Student: The target is an oxidoreductase-like domain-containing protein from Burkholderiales.

Target sequence: MHEESQNKLPTNAEQARQWIADLLGQLAQRGMSFRNPPEEPTSCCGRGCNGCVWEGYLGAAGYWCEQVREILLNKSQA

Starting minibinder sequence: SLELEKFRRIFRRIIARGTLEGLPEEVKKQMFMALKALLRSPEEVEEIIRKRDKERFRRKMEVMVKYDPEDREELEMVYEAIFGD

This is the structural model for those sequences.
């Protein structure tokens, strides 16, 4: 799990869902709020025709996760 | 890591070109994280800058903003810093 400390971007939708759920739980546990995570695309026609859509989602999900991790880190330091 | 440090070095150059150094540190950090998420590698960032590929940057940006509209302002500032207005 050392790779999570390096703020790597998620590589697939399952990983993004796992990281988002974990970070939402941590926010709730500390009584913190943040903007909603990006919604996963509902259309899935395979890698070839939806590659850009999934890449965009994974980028947005990764960014959201990094922002939450920064908030949690600052709170724990303070 | 070497990848993260390359991103930081590229980002500092972008900030200086756009005269964005006066922004709050929180804003600059968000811009850095958005750039890293958008382009995913320092090599891709350098290629886009070298080729001045505004179109590729804008396409990636618009897809990402579709899923997270709150990124738009940060990404627009990075775009302007890279491509000069």
């Amino acid at each position: 799990m050392h790779e999570e400390s390096q703020n790597k971007l998620p590589t697939n939708a399952e990983q993004a869902r796992q990281w988002i759920a974990d970070l939402l739980g941590q926010l709730a546990q500390r009584g913190m709020s943040f903007r909603n995570p990006p919604e996963e695309p509902t259309s899935c026609c395979g890698r070839g025709c939806n590659g850009c859509v999934w890449e965009g989602y994974l980028g947005a999900a990764g960014y959201w996760c990094e922002q939450v991790r920064e908030i949690l880190l600052n709170k724990s330091q303070a | 890591s070497l990848e993260l440090e390359k991103f930081r070095r590229i980002f500092r150059r972008i900030i200086a070109r756009g005269t964005l150094e006066g922004l709050p540190e929180e804003v600059k950090k968000q811009m850095f994280m958005a750039l890293k998420a958008l382009l995913r590698s320092p090599e891709e960032v350098e290629e886009i800058i070298r080729k001045r590929d505004k179109e590729r940057f804008r396409r990636k940006m618009e897809v990402m903003v579709k899923y997270d509209p709150e990124d738009r302002e940060e990404l627009e500032m990075v775009y302007e810093a890279i491509f000069g207005d």

Tutor: All structures and binding effects here are computed estimates that only experiments could confirm.

Student: Suppose the binder carries Arg40 to Leu. Does it become a poorer binder?

Tutor: Yes, it is predicted to be poorer. This loop position trades a positive charge for a hydrophobic side chain. Neither version has a reliable placement on the target, so contacts cannot explain the decline. The starting design remains our baseline, the best so far.

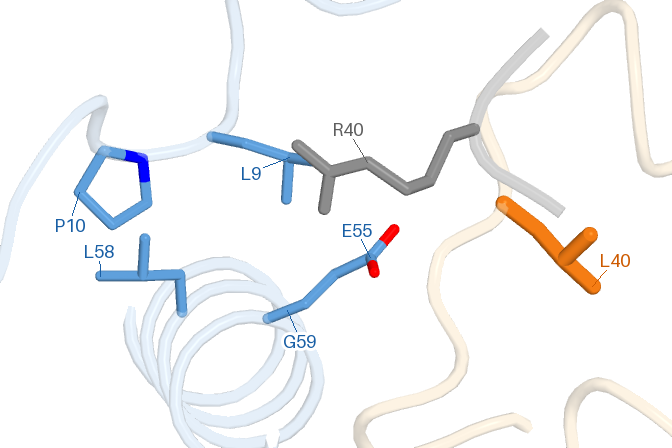
Binder Arg40 to Leu, with the old side chain gray, the new one orange, and target residues including Leu9, Pro10 and Leu58 blue. Dashes in these pictures mark polar contacts in a single prediction; a bond that most other predictions lack is treated as absent in the text.

Student: Is Lys29 to Tyr harmful or helpful?

Tutor: Harmful, the predictions suggest. An aromatic ring replaces a flexible, charged side chain in the binder's second helix. The docking is still too uncertain to say why that hurts, and Lys29 stays.

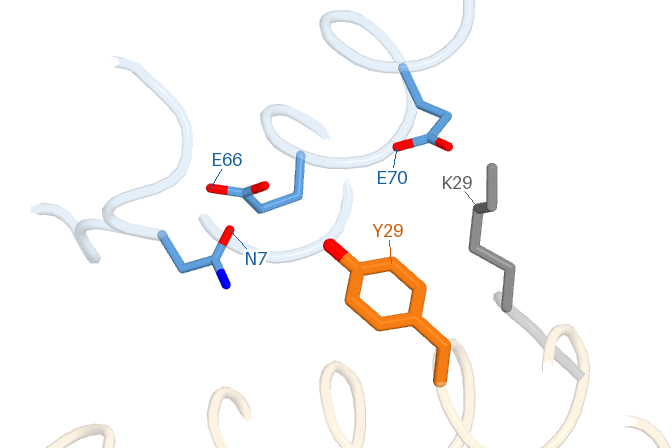
Binder Lys29 to Tyr, with target Asn7, Glu66 and Glu70.

Student: Relative to the baseline, does a candidate with Ala37 to Gly and Tyr67 to His bind more tightly or more loosely?

Tutor: More loosely, as modelled. The binder's second helix loses a methyl group, and its fourth gets a smaller, more polar ring. With no trustworthy contacts and the substitutions made together, neither can be singled out. Both are dropped.

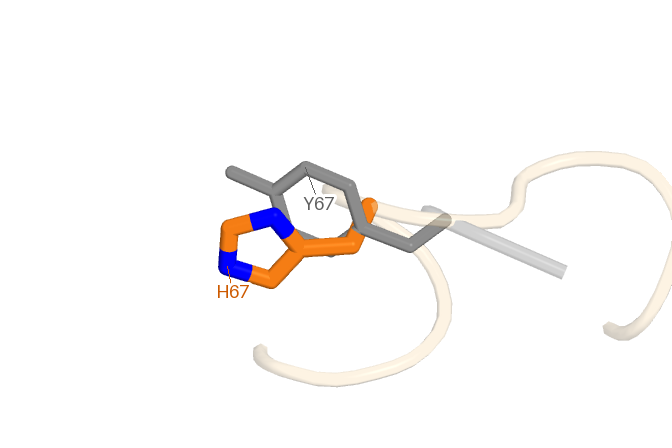
Binder Tyr67 to His, with the old binder laid onto the new pose and no target residue near enough to draw.

Student: Suppose Ala34 to Lys is present. Is the binder poorer?

Tutor: Yes, its expected binding is weaker. A long, charged side chain replaces a small one in the second helix, but neither complex is defined well enough to reveal a cause. Ala34 stays.

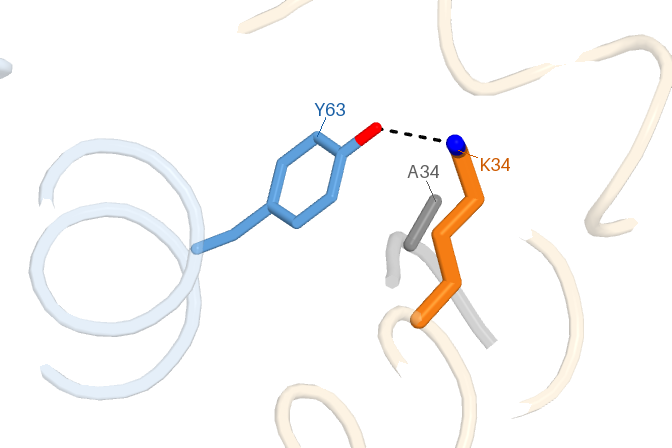
Binder Ala34 to Lys, with target Tyr63.

Student: Is Tyr67 to Phe harmful or helpful?

Tutor: Very helpful, by prediction. The previously unsettled binder now takes a definite position, with Phe67 of its fourth helix nestled against target Pro41, Val53, Gly56 and Tyr57. Phenylalanine is tyrosine without the hydroxyl, so this largely nonpolar patch probably welcomes the ring but penalizes burying a polar group. This candidate becomes the baseline.

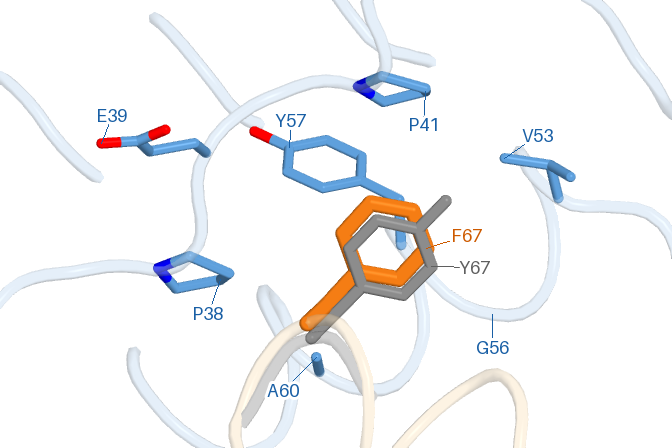
Binder Tyr67 to Phe, with target residues including Pro41, Val53, Gly56 and Tyr57.

Student: Against that baseline, is the Gln30 to Glu candidate tighter or looser?

Tutor: Far looser, in the predictions. From the binder's second helix, Gln30 hydrogen-bonds to target Tyr63 and Gln67. Glutamate only grazes them, and binder Met33 also loses its packing against target Gln67. Unlike an amide, a carboxylate cannot donate hydrogen bonds, and its charge may be unwelcome near target Glu66 and Glu70. Gln30 stays.

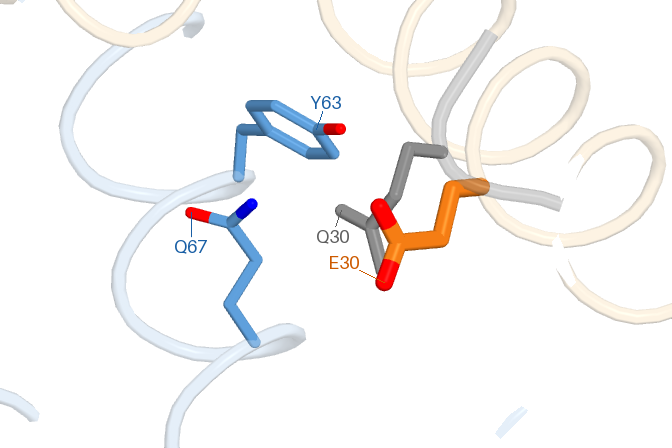
Binder Gln30 to Glu, with target Tyr63 and Gln67.

Student: Suppose Ala37 to Gly and Met64 to Val come together. Is the binder poorer?

Tutor: Yes, much poorer, as computed. Binder Ala37 rests against target Gly59 and Tyr63, while Met64 reaches from the binder's fourth helix to target Gly59, Ala60 and Tyr63. With both shortened, no dependable binding arrangement remains. Lost packing against the target helix is a plausible cause, though this pair cannot apportion the blame. Neither is kept.

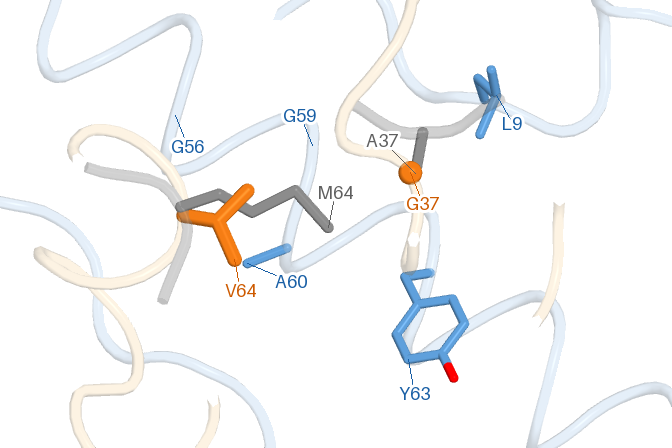
Binder Met64 to Val and Ala37 to Gly, laid onto the earlier design's pose, with target residues including Gly59, Ala60 and Tyr63.

Student: Is Lys29 to Asn harmful or helpful?

Tutor: Harmful to predicted binding. Binder Lys29 lies against target Glu70 and forms a salt bridge with it, whereas the shorter, neutral asparagine hardly reaches it. Binder Gln30 also loses its hydrogen bonds to target Tyr63 and Gln67, and binder Met33 its packing on that glutamine. The charge pair may steady this whole stretch, and Lys29 is retained.

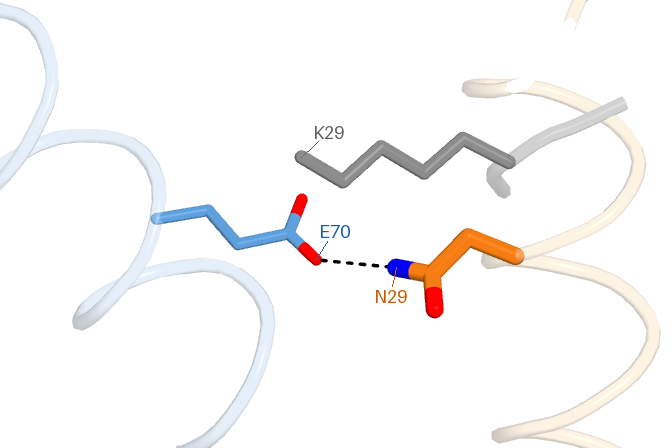
Binder Lys29 to Asn, with target Glu70.

Student: With Glu3 to Gln and Ala37 to Gln, is binding tighter or looser than the baseline's?

Tutor: It is expected to be far looser, and the binder's placement becomes uncertain. Glu3, in its first helix, has no lasting target contact, while Ala37 sits against target Gly59 and Tyr63. Crowding by glutamine at 37 is therefore the likelier explanation, although the pairing leaves it unproven. The baseline stands.

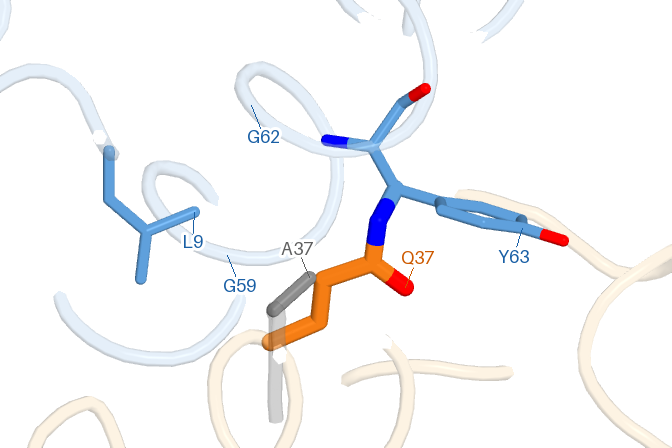
Binder Ala37 to Gln, with target Leu9, Gly59, Gly62 and Tyr63.

Student: Suppose the binder has Ala37 to Val and Arg59 to His. Is it poorer?

Tutor: Yes, far poorer by prediction, with no convincing docked position. Binder Arg59, in the fourth helix, makes no consistent target contact. Valine's branched side chain may be too bulky where alanine meets target Gly59 and Tyr63, but an effect of the histidine cannot be excluded. Neither carries forward.

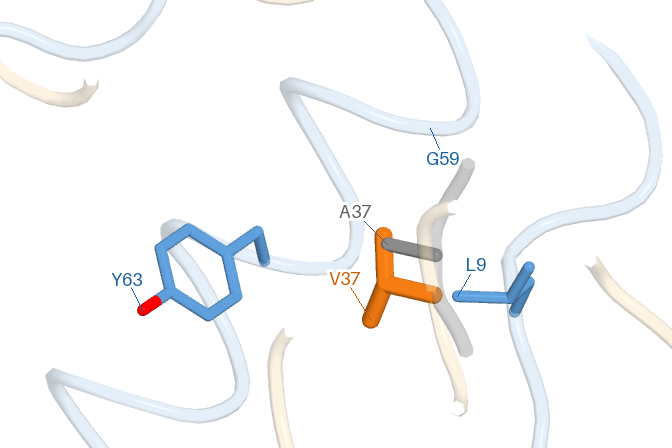
Binder Ala37 to Val, with target Leu9, Gly59 and Tyr63.

Student: Is Glu74 to Pro together with Glu80 to Arg harmful or helpful?

Tutor: Helpful, according to the predictions. Both lie in the binder's fifth helix. Before and after, position 74 merely brushes target Tyr63, and position 80 has no stable contact. Elsewhere, binder Arg40 gains packing against target Leu58 and a hydrogen bond to its backbone. Shedding negative charge may suit this acidic target surface, or the binder may shift subtly, but neither substitution can be credited alone. Both enter the baseline.

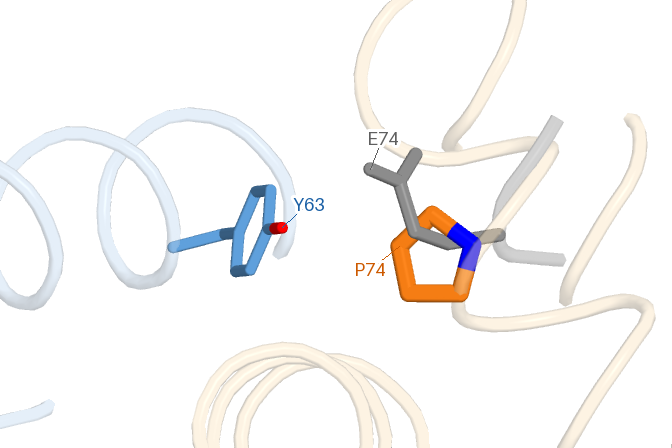
Binder Glu74 to Pro, with target Tyr63.

Student: Relative to this baseline, is the Glu3 to Asp candidate tighter or looser?

Tutor: Neither; predicted affinity is about the same. Binder Glu3 here just skims target Asn7, and the shorter aspartate keeps the charge without any persistent contact. That marginal touch seems to matter little, and the baseline keeps Glu3.

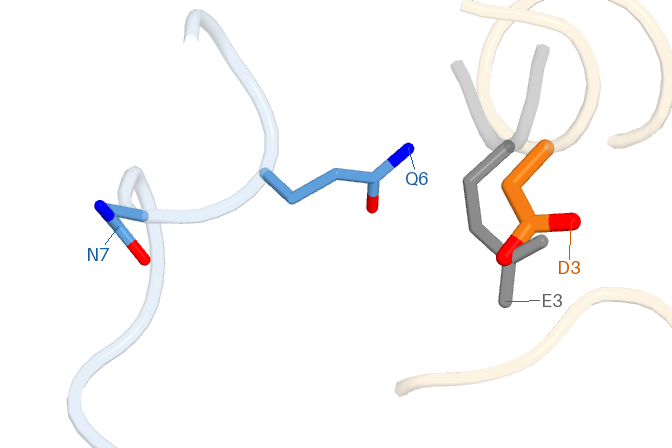
Binder Glu3 to Asp, with target Gln6 and Asn7.

Student: Suppose Met33 to His is present. Does the binder become poorer?

Tutor: No, it is modelled as about as good as before. From the second helix, either side chain lies against target Tyr63 and Glu66. Binder Gln30 loses its hydrogen bonds to target Tyr63 and Gln67 without evident cost, suggesting that the earlier glutamate at 30 suffers from more than missing bonds. Met33 stays.

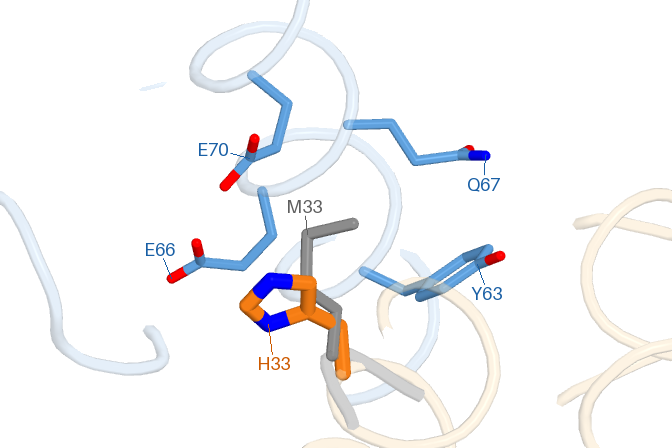
Binder Met33 to His, with target Tyr63, Glu66, Gln67 and Glu70.

Student: Is Met64 to Ala harmful or helpful?

Tutor: Very harmful, as computed. Binder Met64 covers target Gly59 and Ala60, and with alanine the complex is no longer well defined. Such small target residues leave a shallow surface that a long, nonpolar side chain can fill, and a methyl group probably falls short. Met64 is retained.

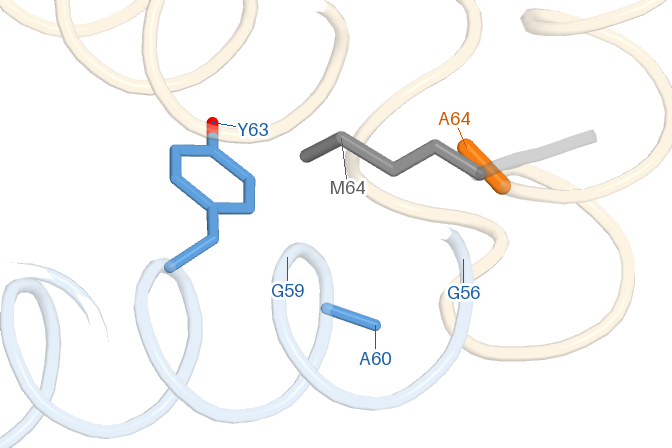
Binder Met64 to Ala, with target Gly56, Gly59, Ala60 and Tyr63.

Student: Is the Phe67 to Leu candidate tighter or looser than the baseline?

Tutor: Much looser, the predictions say. Phenylalanine fits against target Pro41, Val53, Gly56 and Tyr57, whereas leucine leaves the binder without a clear seat. Being hydrophobic is apparently not enough. Taken with tyrosine's showing, this suggests a need for a broad, flat ring free of polar groups. Phe67 stays.

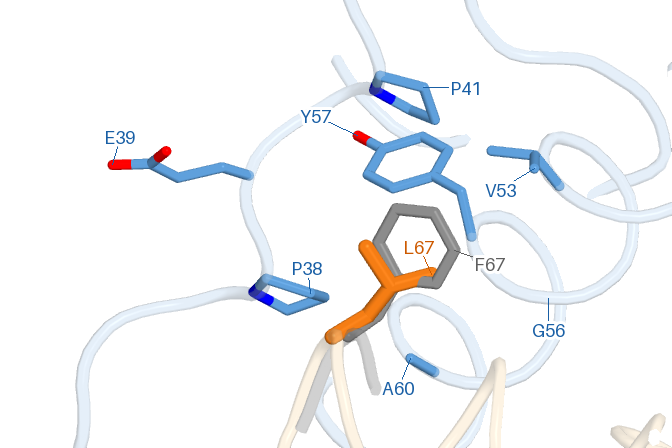
Binder Phe67 to Leu, with target residues including Pro41, Val53, Gly56 and Tyr57.

Student: Suppose Met64 to Val appears alone. Is the binder poorer?

Tutor: Yes, predicted binding is far poorer. Methionine's packing on target Gly59 and Ala60 gives way to an uncertain placement, even with binder Ala37 intact. Valine, like alanine, probably lacks the reach. This substitution could thus account for the earlier loss alongside Ala37 to Gly, leaving glycine's own effect unknown. The baseline is unchanged.

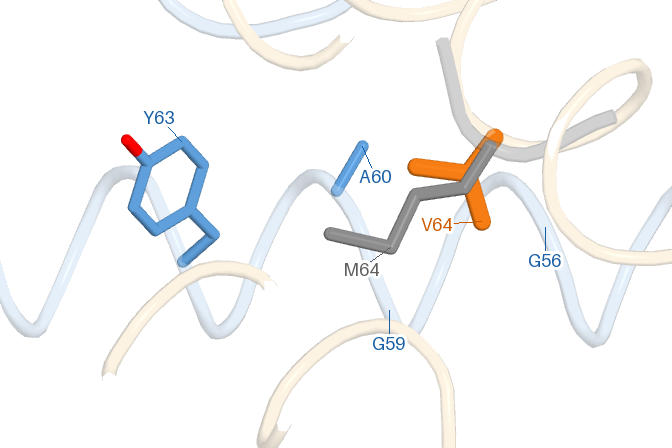
Binder Met64 to Val, with target Gly56, Gly59, Ala60 and Tyr63.

Student: Is Asp71 to Ala harmful or helpful?

Tutor: Helpful, as modelled. Either residue, in the binder's fifth helix, sits against target Tyr63. A methyl group may suit that ring better than a carboxylate, which is costly to strip of water, and alanine also favors helices. Binder Arg40 loses its packing on target Leu58, yet this candidate becomes the baseline.

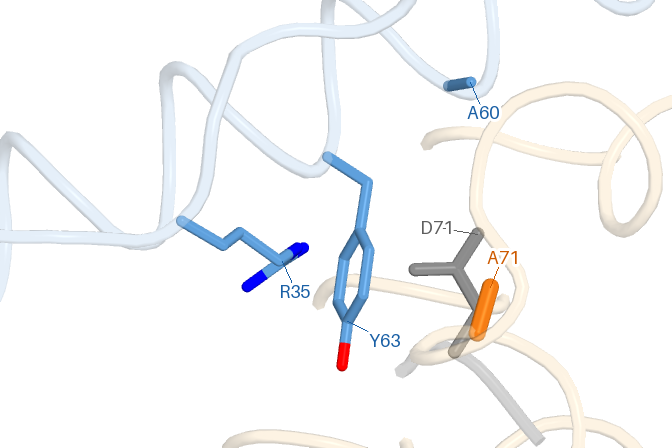
Binder Asp71 to Ala, with target Arg35, Ala60 and Tyr63.

Student: Compared with that baseline, is the Leu4 to Glu candidate tighter or looser?

Tutor: Neither; computed affinity roughly matches it. This position in the binder's first helix holds no regular target contact with either side chain. Binder Lys36 loses its salt bridge to target Glu66, apparently at little cost. Leu4 stays.

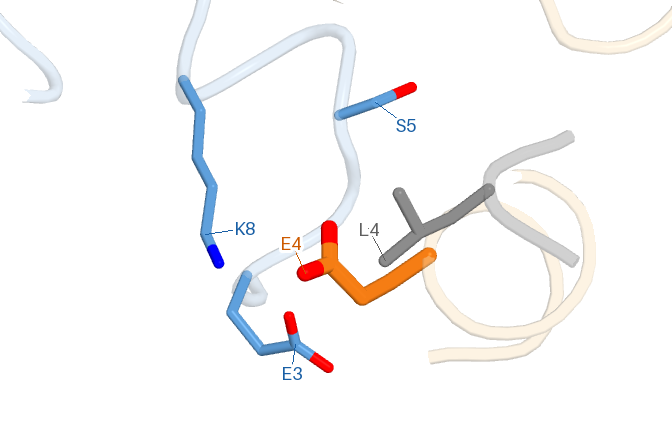
Binder Leu4 to Glu, with target Glu3, Ser5 and Lys8.

Student: Which design is best overall?

Tutor: The one carrying Tyr67 to Phe, Asp71 to Ala, Glu74 to Pro and Glu80 to Arg. It is predicted to bind far better than the start, with a confidently modelled interface.

Its sequence is: SLELEKFRRIFRRIIARGTLEGLPEEVKKQMFMALKALLRSPEEVEEIIRKRDKERFRRKMEVMVKFDPEAREPLEMVYRAIFGD

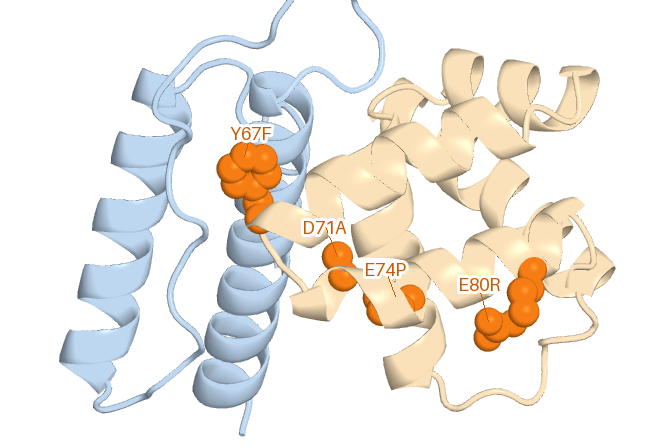
The whole final complex, with the target pale blue, the binder pale orange, and side chains that differ from the start as orange spheres.

Student: What does this target want from a binder?

Tutor: The predictions favor a closely fitted nonpolar core. Binder position 67 wants phenylalanine against target Pro41, Val53, Gly56 and Tyr57, and binder position 64 wants methionine's reach across target Gly59, Ala60 and Tyr63. Small alanines at binder positions 34, 37 and 71 surround that same tyrosine, although the evidence at 37 comes only from paired substitutions.

Around the core, they favor binder Lys29 opposite target Glu70 and a neutral Gln30 beside target Tyr63 and Gln67. Binder Arg40 hydrogen-bonds to the backbone of target Pro10 and Leu58, binder position 33 accepts methionine or histidine, and binder Pro74 and Arg80 help as a pair. Salt bridges also join binder Lys60 to target Glu55 and binder Asp68 to target Arg35, though no candidate tests them.

The predictions argue against tyrosine or leucine at binder position 67, shorter side chains at 64, a negative charge at 30 or 71, losing the positive charge at 29 or 40, and probably extra bulk at 34 or 37.